Q: What chemical problem does this site pose for a binder?

A: The target is the large ribosomal RNA subunit accumulation protein YceD from Allopseudospirillum japonicum. Its site mixes exposed backbone with nonpolar side chains, so a nanobody must replace the hydrogen bonds that water supplies while also fitting greasy surfaces. All structures and outcomes here come from prediction, not measurement, and real binding may differ.

Q: The target sequence is: MFTEQLPLRVDPYKMAKAASEFQTSLSLADLTRVAELLTHTQGVLTLQLSFAIDPQGIRTISGHIQGEVEVLCQRCLQPMPWTLDSEFTWGIVHQDADAANLPRAYEPVVLEGEELELLPVLEDEVILSLPQAPYHKAGDCKLDLSQVHVEETASKAAPSKENPFSVLKKLKQKH

The starting nanobody is: QVQLQESGGGLVQAGGSLRLSCAASGNIGSINWMGWYRQAPGKEREFVAAIIGDTLLLYADSVKGRFTISRDNAKNTVYLQMNSLKPEDTAVYYCASGAGRYWGQGTQVTVSS

In silico complex, binder last:
Amino acid sequence: MFTEQLPLRVDPYKMAKAASEFQTSLSLADLTRVAELLTHTQGVLTLQLSFAIDPQGIRTISGHIQGEVEVLCQRCLQPMPWTLDSEFTWGIVHQDADAANLPRAYEPVVLEGEELELLPVLEDEVILSLPQAPYHKAGDCKLDLSQVHVEETASKAAPSKENPFSVLKKLKQKH
Amino acid sequence: QVQLQESGGGLVQAGGSLRLSCAASGNIGSINWMGWYRQAPGKEREFVAAIIGDTLLLYADSVKGRFTISRDNAKNTVYLQMNSLKPEDTAVYYCASGAGRYWGQGTQVTVSS
Repeated sequence: MFTEQLPLRVDPYKMAKAASEFQTSLSLADLTRVAELLTHTQGVLTLQLSFAIDPQGIRTISGHIQGEVEVLCQRCLQPMPWTLDSEFTWGIVHQDADAANLPRAYEPVVLEGEELELLPVLEDEVILSLPQAPYHKAGDCKLDLSQVHVEETASKAAPSKENPFSVLKKLKQKH
Repeated sequence: QVQLQESGGGLVQAGGSLRLSCAASGNIGSINWMGWYRQAPGKEREFVAAIIGDTLLLYADSVKGRFTISRDNAKNTVYLQMNSLKPEDTAVYYCASGAGRYWGQGTQVTVSS
């Protein structure tokens, strides 16, 4: 369901030999790890992928992810827009130790077996493109947290799952 | 594309209670930030309360201890329980998401002396 025009599992060697190219949409609702970092998941990201073999024989996947998402301002705790525009080149390796042999411009992707699951690697790329601590531009925050009481209740999630927003309460309390 | 529908407003005497609801519909995905604002006649719209995820709750100082925000993720609905109402709480209450990108139509709350 996530990428109806792009297979979720691909053979990157066959795709690189064919020089396959894709342009499709990724629904934010289907990016479950990314969704935990957003204030809502309505919308899509545009994805372009190109498979290739470079002059050194390395199988590569070049891509471009674009779109707009909404994240939580760490100063005022109000949603704010964030423009995603990430370009990447992945180099396929078969073990972590081989990553050191890639050109610096390539991000290593470890292929276990014959097929690559695209969703986890794409989600990693989107997460890396999100700001760690987003803030509105100076003067654009509309809520003064000094006049707001912040509470955190017990999470209903499993104990092993950290609430991604809980750190914000600590920042407000230090003012 | 996202539609927010408020309900639960009305007329109540001071000291009374009301419960507001906001249902989100449309192609909404997950909504992790929902909030309530209010606007009294002749005044600017002001922040009331918000819920972020399931557990982080924000309240304006003017409503702390009297209002409680909660949500039901299965219904994509957020609630505002308003207790110990005062005439100063009289306003149109708006549900919001997306930093004011998505607003409901508003529901009138009137608190009589």

How are the mutants compared?

A: Each is built on the incumbent, the best design so far, and judged against it. Edits are always in the binder, and numbering runs sequentially along each chain, without an antibody scheme.

Q: The first mutant is W33F, in CDR1. W33 pairs its backbone with target T39, lies against T39, Q78 and P79, and hydrogen-bonds to the backbone of L77. What happens?

A: The edit is predicted to be severely damaging, leaving no reliable binding mode. Phenylalanine is aromatic, but smaller and without the indole NH, so lost bulk and a lost hydrogen bond may both contribute.

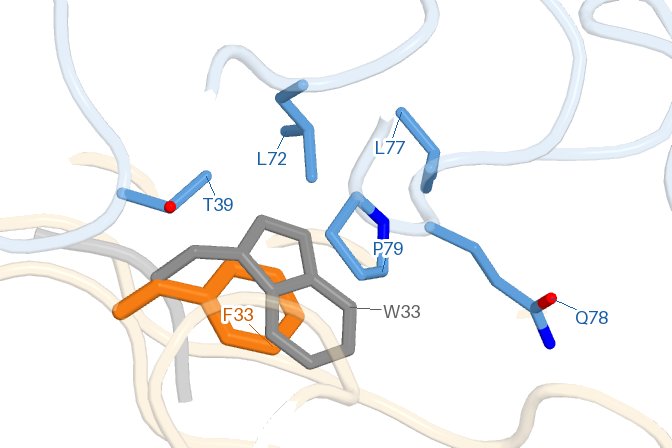
W33F near target T39, L77, Q78 and P79, with the old side chain gray, the new one orange and target residues blue. Here and below, any dashes link polar atoms that lie close in one sampled model; the text goes by what most predictions agree on, which may be fewer bonds.

Q: S30, also in CDR1, hydrogen-bonds through its backbone to target T41. What about S30V?

A: This is predicted to be advantageous, and the mutant becomes the incumbent. Valine keeps those bonds and adds packing against T41, plausibly because its branched shape suits an extended backbone and meets the threonine methyl. Binder N27 and A99 gain backbone bonds to target Q42 and E70 respectively, while Y102 loses its bond to Q42.

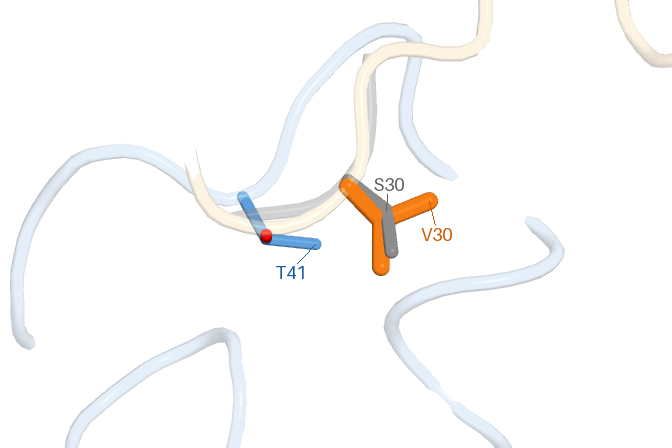
S30V beside target T41.

Q: How does N27D fare, given that this CDR1 residue has a backbone hydrogen bond with target Q42?

A: It is predicted to be tolerated, with no real change, so the incumbent stays. Aspartate keeps the bond, which probably depends little on the side chain's charge.

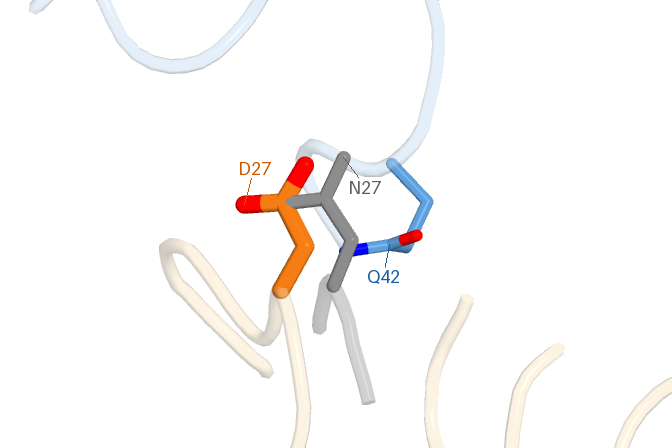
N27D beside target Q42.

Q: In CDR2, L56 rests against target E152 and F165. What does L56A do?

A: Shortening it is predicted to be damaging. Alanine only grazes target E151, E152 and T153. Binder T55 picks up contact with F165 and D54 gains a backbone bond to T153, but these apparently cannot replace the leucine's nonpolar surface.

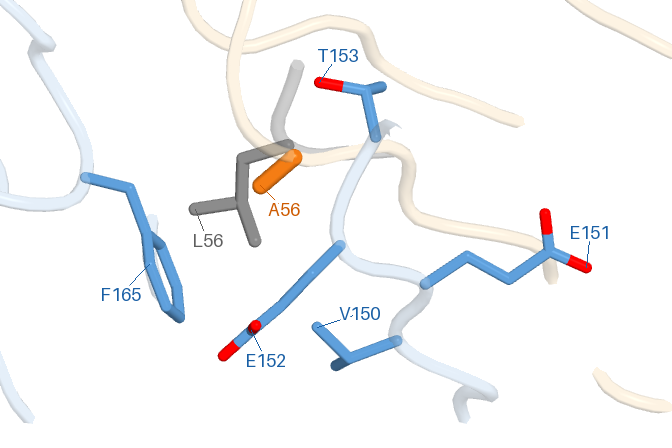
L56A among target V150, E151, E152, T153 and F165.

Q: And L57A? This CDR2 leucine pairs its backbone with target E151 and leans on T153.

A: The mutant is predicted to be damaging. The pairing survives but the packing on T153 goes, suggesting that the side chain contributes beyond its backbone. Binder D54 gains a backbone bond to T153, and A99 loses its bond to target E70.

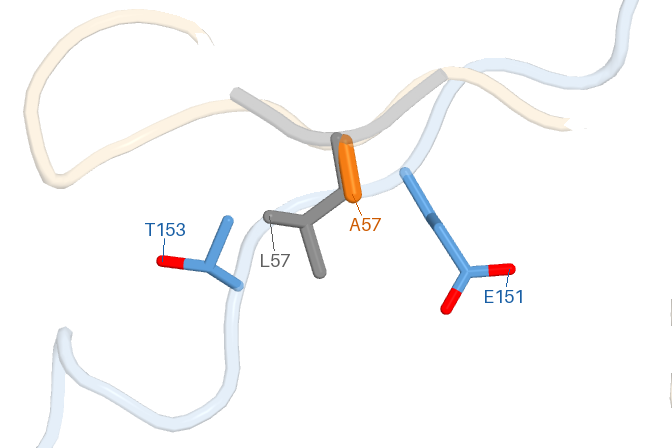
L57A beside target E151 and T153.

Q: R101, in CDR3, just brushes target H40. What comes of R101S?

A: The swap is predicted to be advantageous and is carried forward. Serine makes no persistent target contact, while binder N32 now touches target F165. The contacts do not readily explain the gain, though shedding a long, flexible cation with no good partner might help.

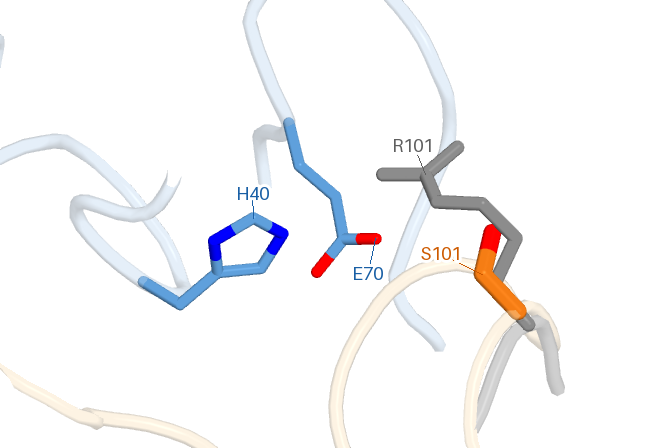
R101S near target H40 and E70.

Q: Consider N32R+Y59F. N32, in CDR1, bonds to the backbone of target A35 and L38, pairs with the T39 backbone, and touches T39 and F165. Y59, in CDR2, pairs with target H149 and packs against E151.

A: Together the edits are predicted to be damaging. Arginine keeps the L38 and T39 interactions but loses A35 and F165, and binder I28 loses a backbone bond to target Q42. F59 retains the tyrosine's contacts. A short amide may fit these backbone groups better than arginine does, but neither edit is isolated.

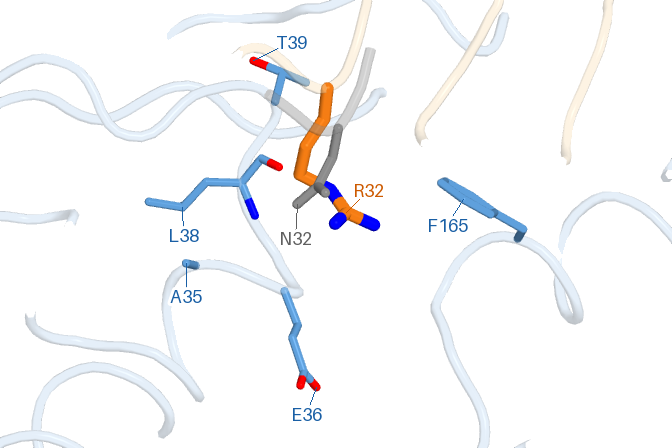
N32R among target A35, E36, L38, T39 and F165.

Q: What about G98S+G100E in CDR3? G98 grazes target H40, E70 and P79, and G100 has no lasting contact.

A: The pair is predicted to be advantageous, giving a new incumbent. S98 grazes the same residues, and E100 only skims target E70. The gains lie elsewhere: binder V2 makes a backbone bond to target Q42, L57 packs on T153, and Y102 meets H40. Replacing glycines may steady the loop, though neither edit can be credited alone.

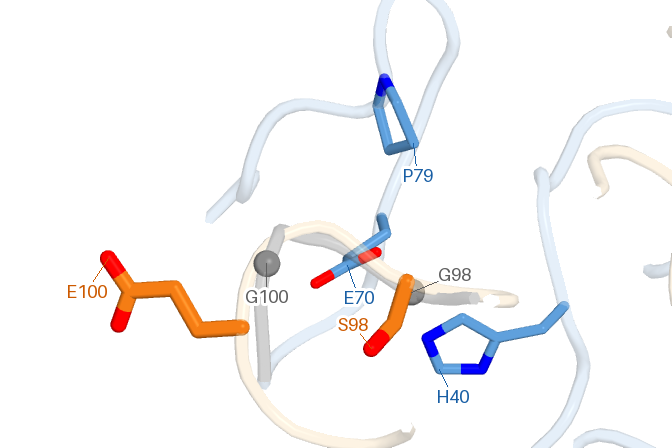
G98S+G100E near target H40, E70 and P79.

Q: With L57 paired to target E151 and lying against T153, how does L57I do?

A: Isoleucine is predicted to be tolerated, about level with the incumbent, and is not adopted. It keeps both interactions and adds packing on E151, while binder L56 loses touch with target V150. Taken with the alanine result, this suggests that nonpolar bulk matters more here than exact branching.

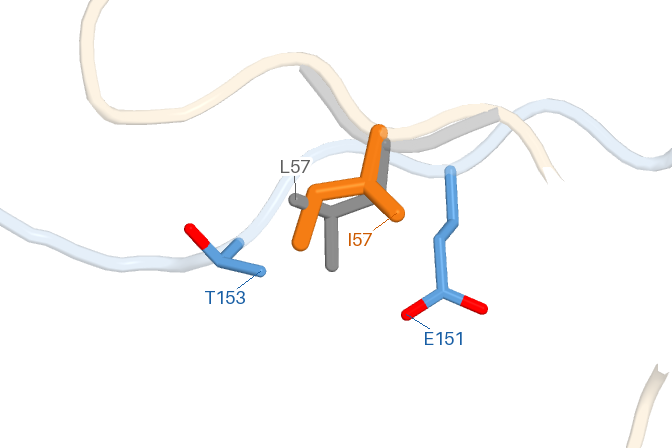
L57I beside target E151 and T153.

Q: I31, in CDR1, makes only glancing contact with target T39 and H40. What is expected of I31K?

A: It is predicted to be highly damaging, and no dependable complex emerges. Such light contacts do not explain that. Isoleucine may support the loop's shape, or lysine may put a charge where it cannot be solvated.

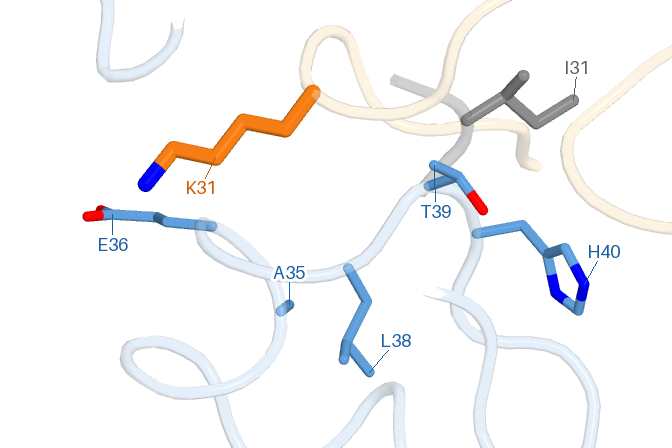
I31K overlaid on the incumbent's pose, near target A35, E36, L38, T39 and H40.

Q: Next is W33N. The tryptophan pairs with target T39, covers T39 and P79, and bonds to the L77 backbone.

A: Asparagine is predicted to be severely damaging, with the binder's placement becoming uncertain. Its amide can donate a hydrogen bond but lacks the indole's reach and broad face. Since phenylalanine also fares badly, the site seems to favor a large ring and a donor together.

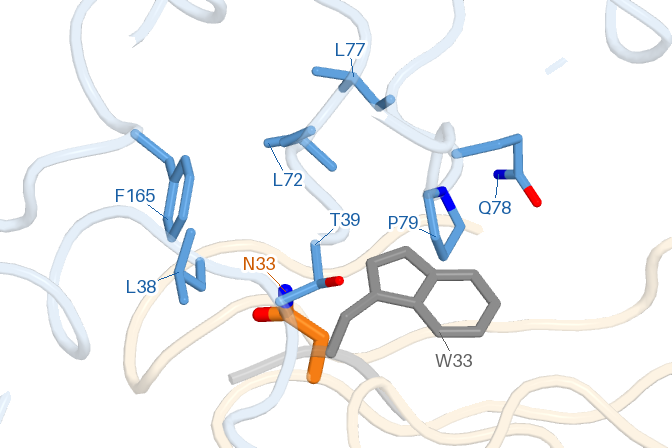
W33N overlaid on the incumbent's pose, near target T39, L77, Q78, P79 and F165.

Q: L56 now lies against target V150. What does L56R bring?

A: No appreciable change: it is predicted to be tolerated, and leucine stays. Arginine still packs on V150, as binder L58 now does too. Its hydrocarbon stem probably stands in for leucine in a way that alanine cannot.

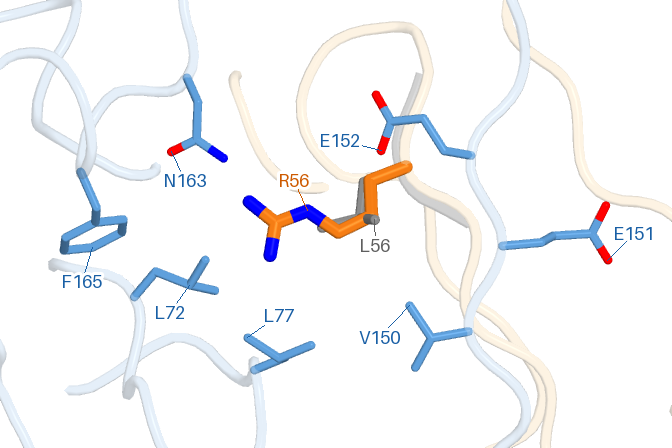
L56R near target V150, E151, E152 and F165.

Q: T55, in CDR2, pairs its backbone with target T153, touches T153 and S155, and hydrogen-bonds to N163. And T55I?

A: This edit is predicted to be tolerated, leaving the incumbent in place. The pairing persists, the packing on T153 and S155 goes, and the N163 bond becomes simple packing. Binder D54 gains a backbone bond to T153, and L58 replaces L56 against target V150. The hydroxyl appears dispensable when another branched side chain takes over.

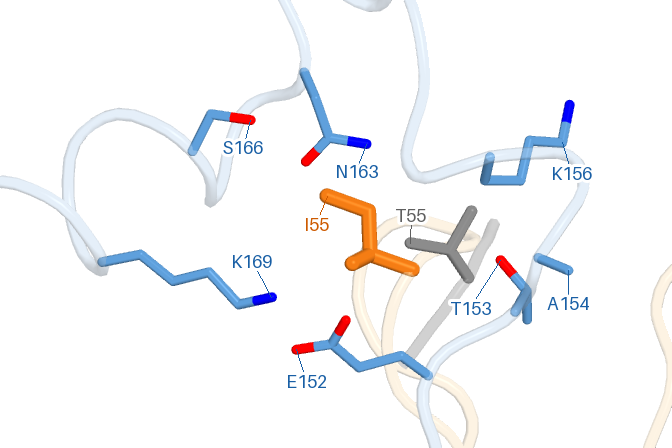
T55I near target T153, A154 and N163.

Q: What follows from V30S+W33A? V30 bonds to and packs against target T41, while W33 engages T39, L77 and P79.

A: The combination is predicted to be very damaging, with no trustworthy pose. Serine at 30 is compatible with the starting complex, and the other W33 replacements are ruinous, so losing the indole is the likelier cause, although this mutant cannot separate the edits.

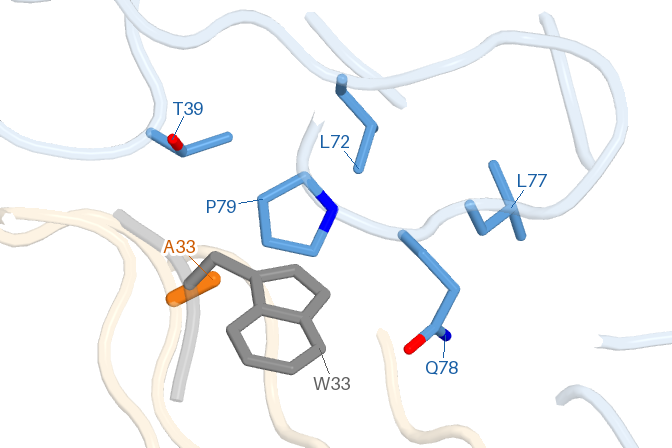
W33A overlaid on the incumbent's pose, near target T39, L72, L77, Q78 and P79.

Q: Take N27S+Y59Q. N27 has its backbone bond with target Q42, and Y59 pairs with H149 and lies against H149 and E151.

A: These edits are predicted to be severely damaging, and the binder finds no convincing position. The ring at 59 may be needed to cover the target strand. Position 27 accepts aspartate, but serine could behave differently, so the blame remains uncertain.

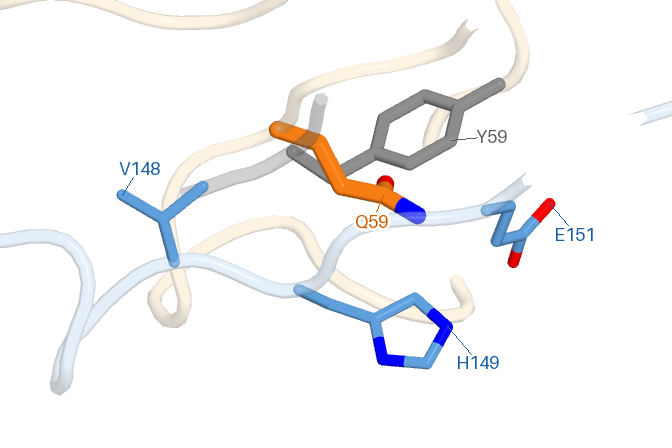
Y59Q overlaid on the incumbent's pose, near target V148, H149 and E151.

Q: In L58F+Y102S, the CDR2 leucine starts against target L77 and V148, and the CDR3 tyrosine against H40 and Q42. What is the result?

A: The mutant is predicted to be highly damaging, with no well-defined binding mode. Phenylalanine could crowd a snug nonpolar patch, while serine removes an aromatic face. Either or both may be responsible.

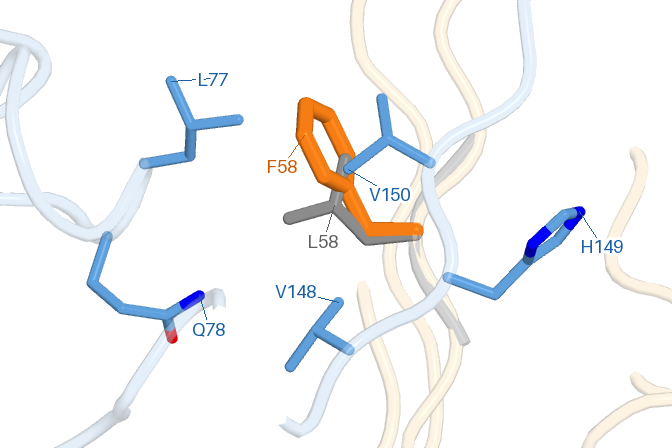
L58F overlaid on the incumbent's pose, near target L77, Q78, V148 and V150.

Q: I52, in CDR2, nestles against target L72 and F165. How does I52F fare?

A: The larger residue is predicted to be severely damaging. Its ring contacts target L38, T39 and L72 but no longer F165. Binder V2 loses its bond to target Q42, and V30 and L56 lose their packing on T41 and V150. The ring probably fits poorly and disturbs the surrounding interface.

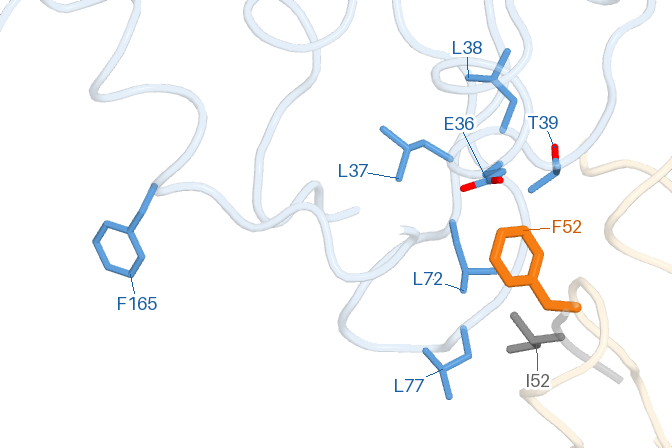
I52F among target L38, T39, L72, L77 and F165.

Q: Which design is best overall?

A: It carries S30V+G98S+G100E+R101S, is predicted to be far better than the start, and has a confidently modelled interface. Its sequence is: QVQLQESGGGLVQAGGSLRLSCAASGNIGVINWMGWYRQAPGKEREFVAAIIGDTLLLYADSVKGRFTISRDNAKNTVYLQMNSLKPEDTAVYYCASSAESYWGQGTQVTVSS

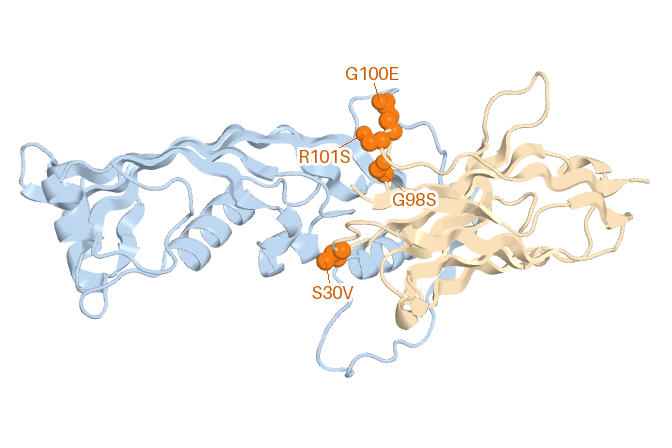
The final complex, with the target pale blue, the binder pale orange and side chains that differ from the start as orange spheres.

Q: What does this target want from a binder?

A: The predictions favor backbone pairing along two stretches: binder 30, 32 and 33 with target T39 and T41, and binder 55, 57, 59 and 61 with target Q147 to T153. Between them, they favor W33 reaching target L77 and P79, and a compact I52 against L72 and F165. Valine suits 30, isoleucine is worth keeping at 31, and 56 and 57 need enough hydrocarbon to pack. Combined edits suggest, less firmly, retaining N32, L58, a ring at 59 and Y102.

In CDR3, the predictions prefer serine to arginine at 101, and S98 with E100 to the glycines. Positions 27 and 55 offer some freedom. They argue against shrinking W33, putting lysine at 31 or phenylalanine at 52, and trimming 56 or 57 to alanine.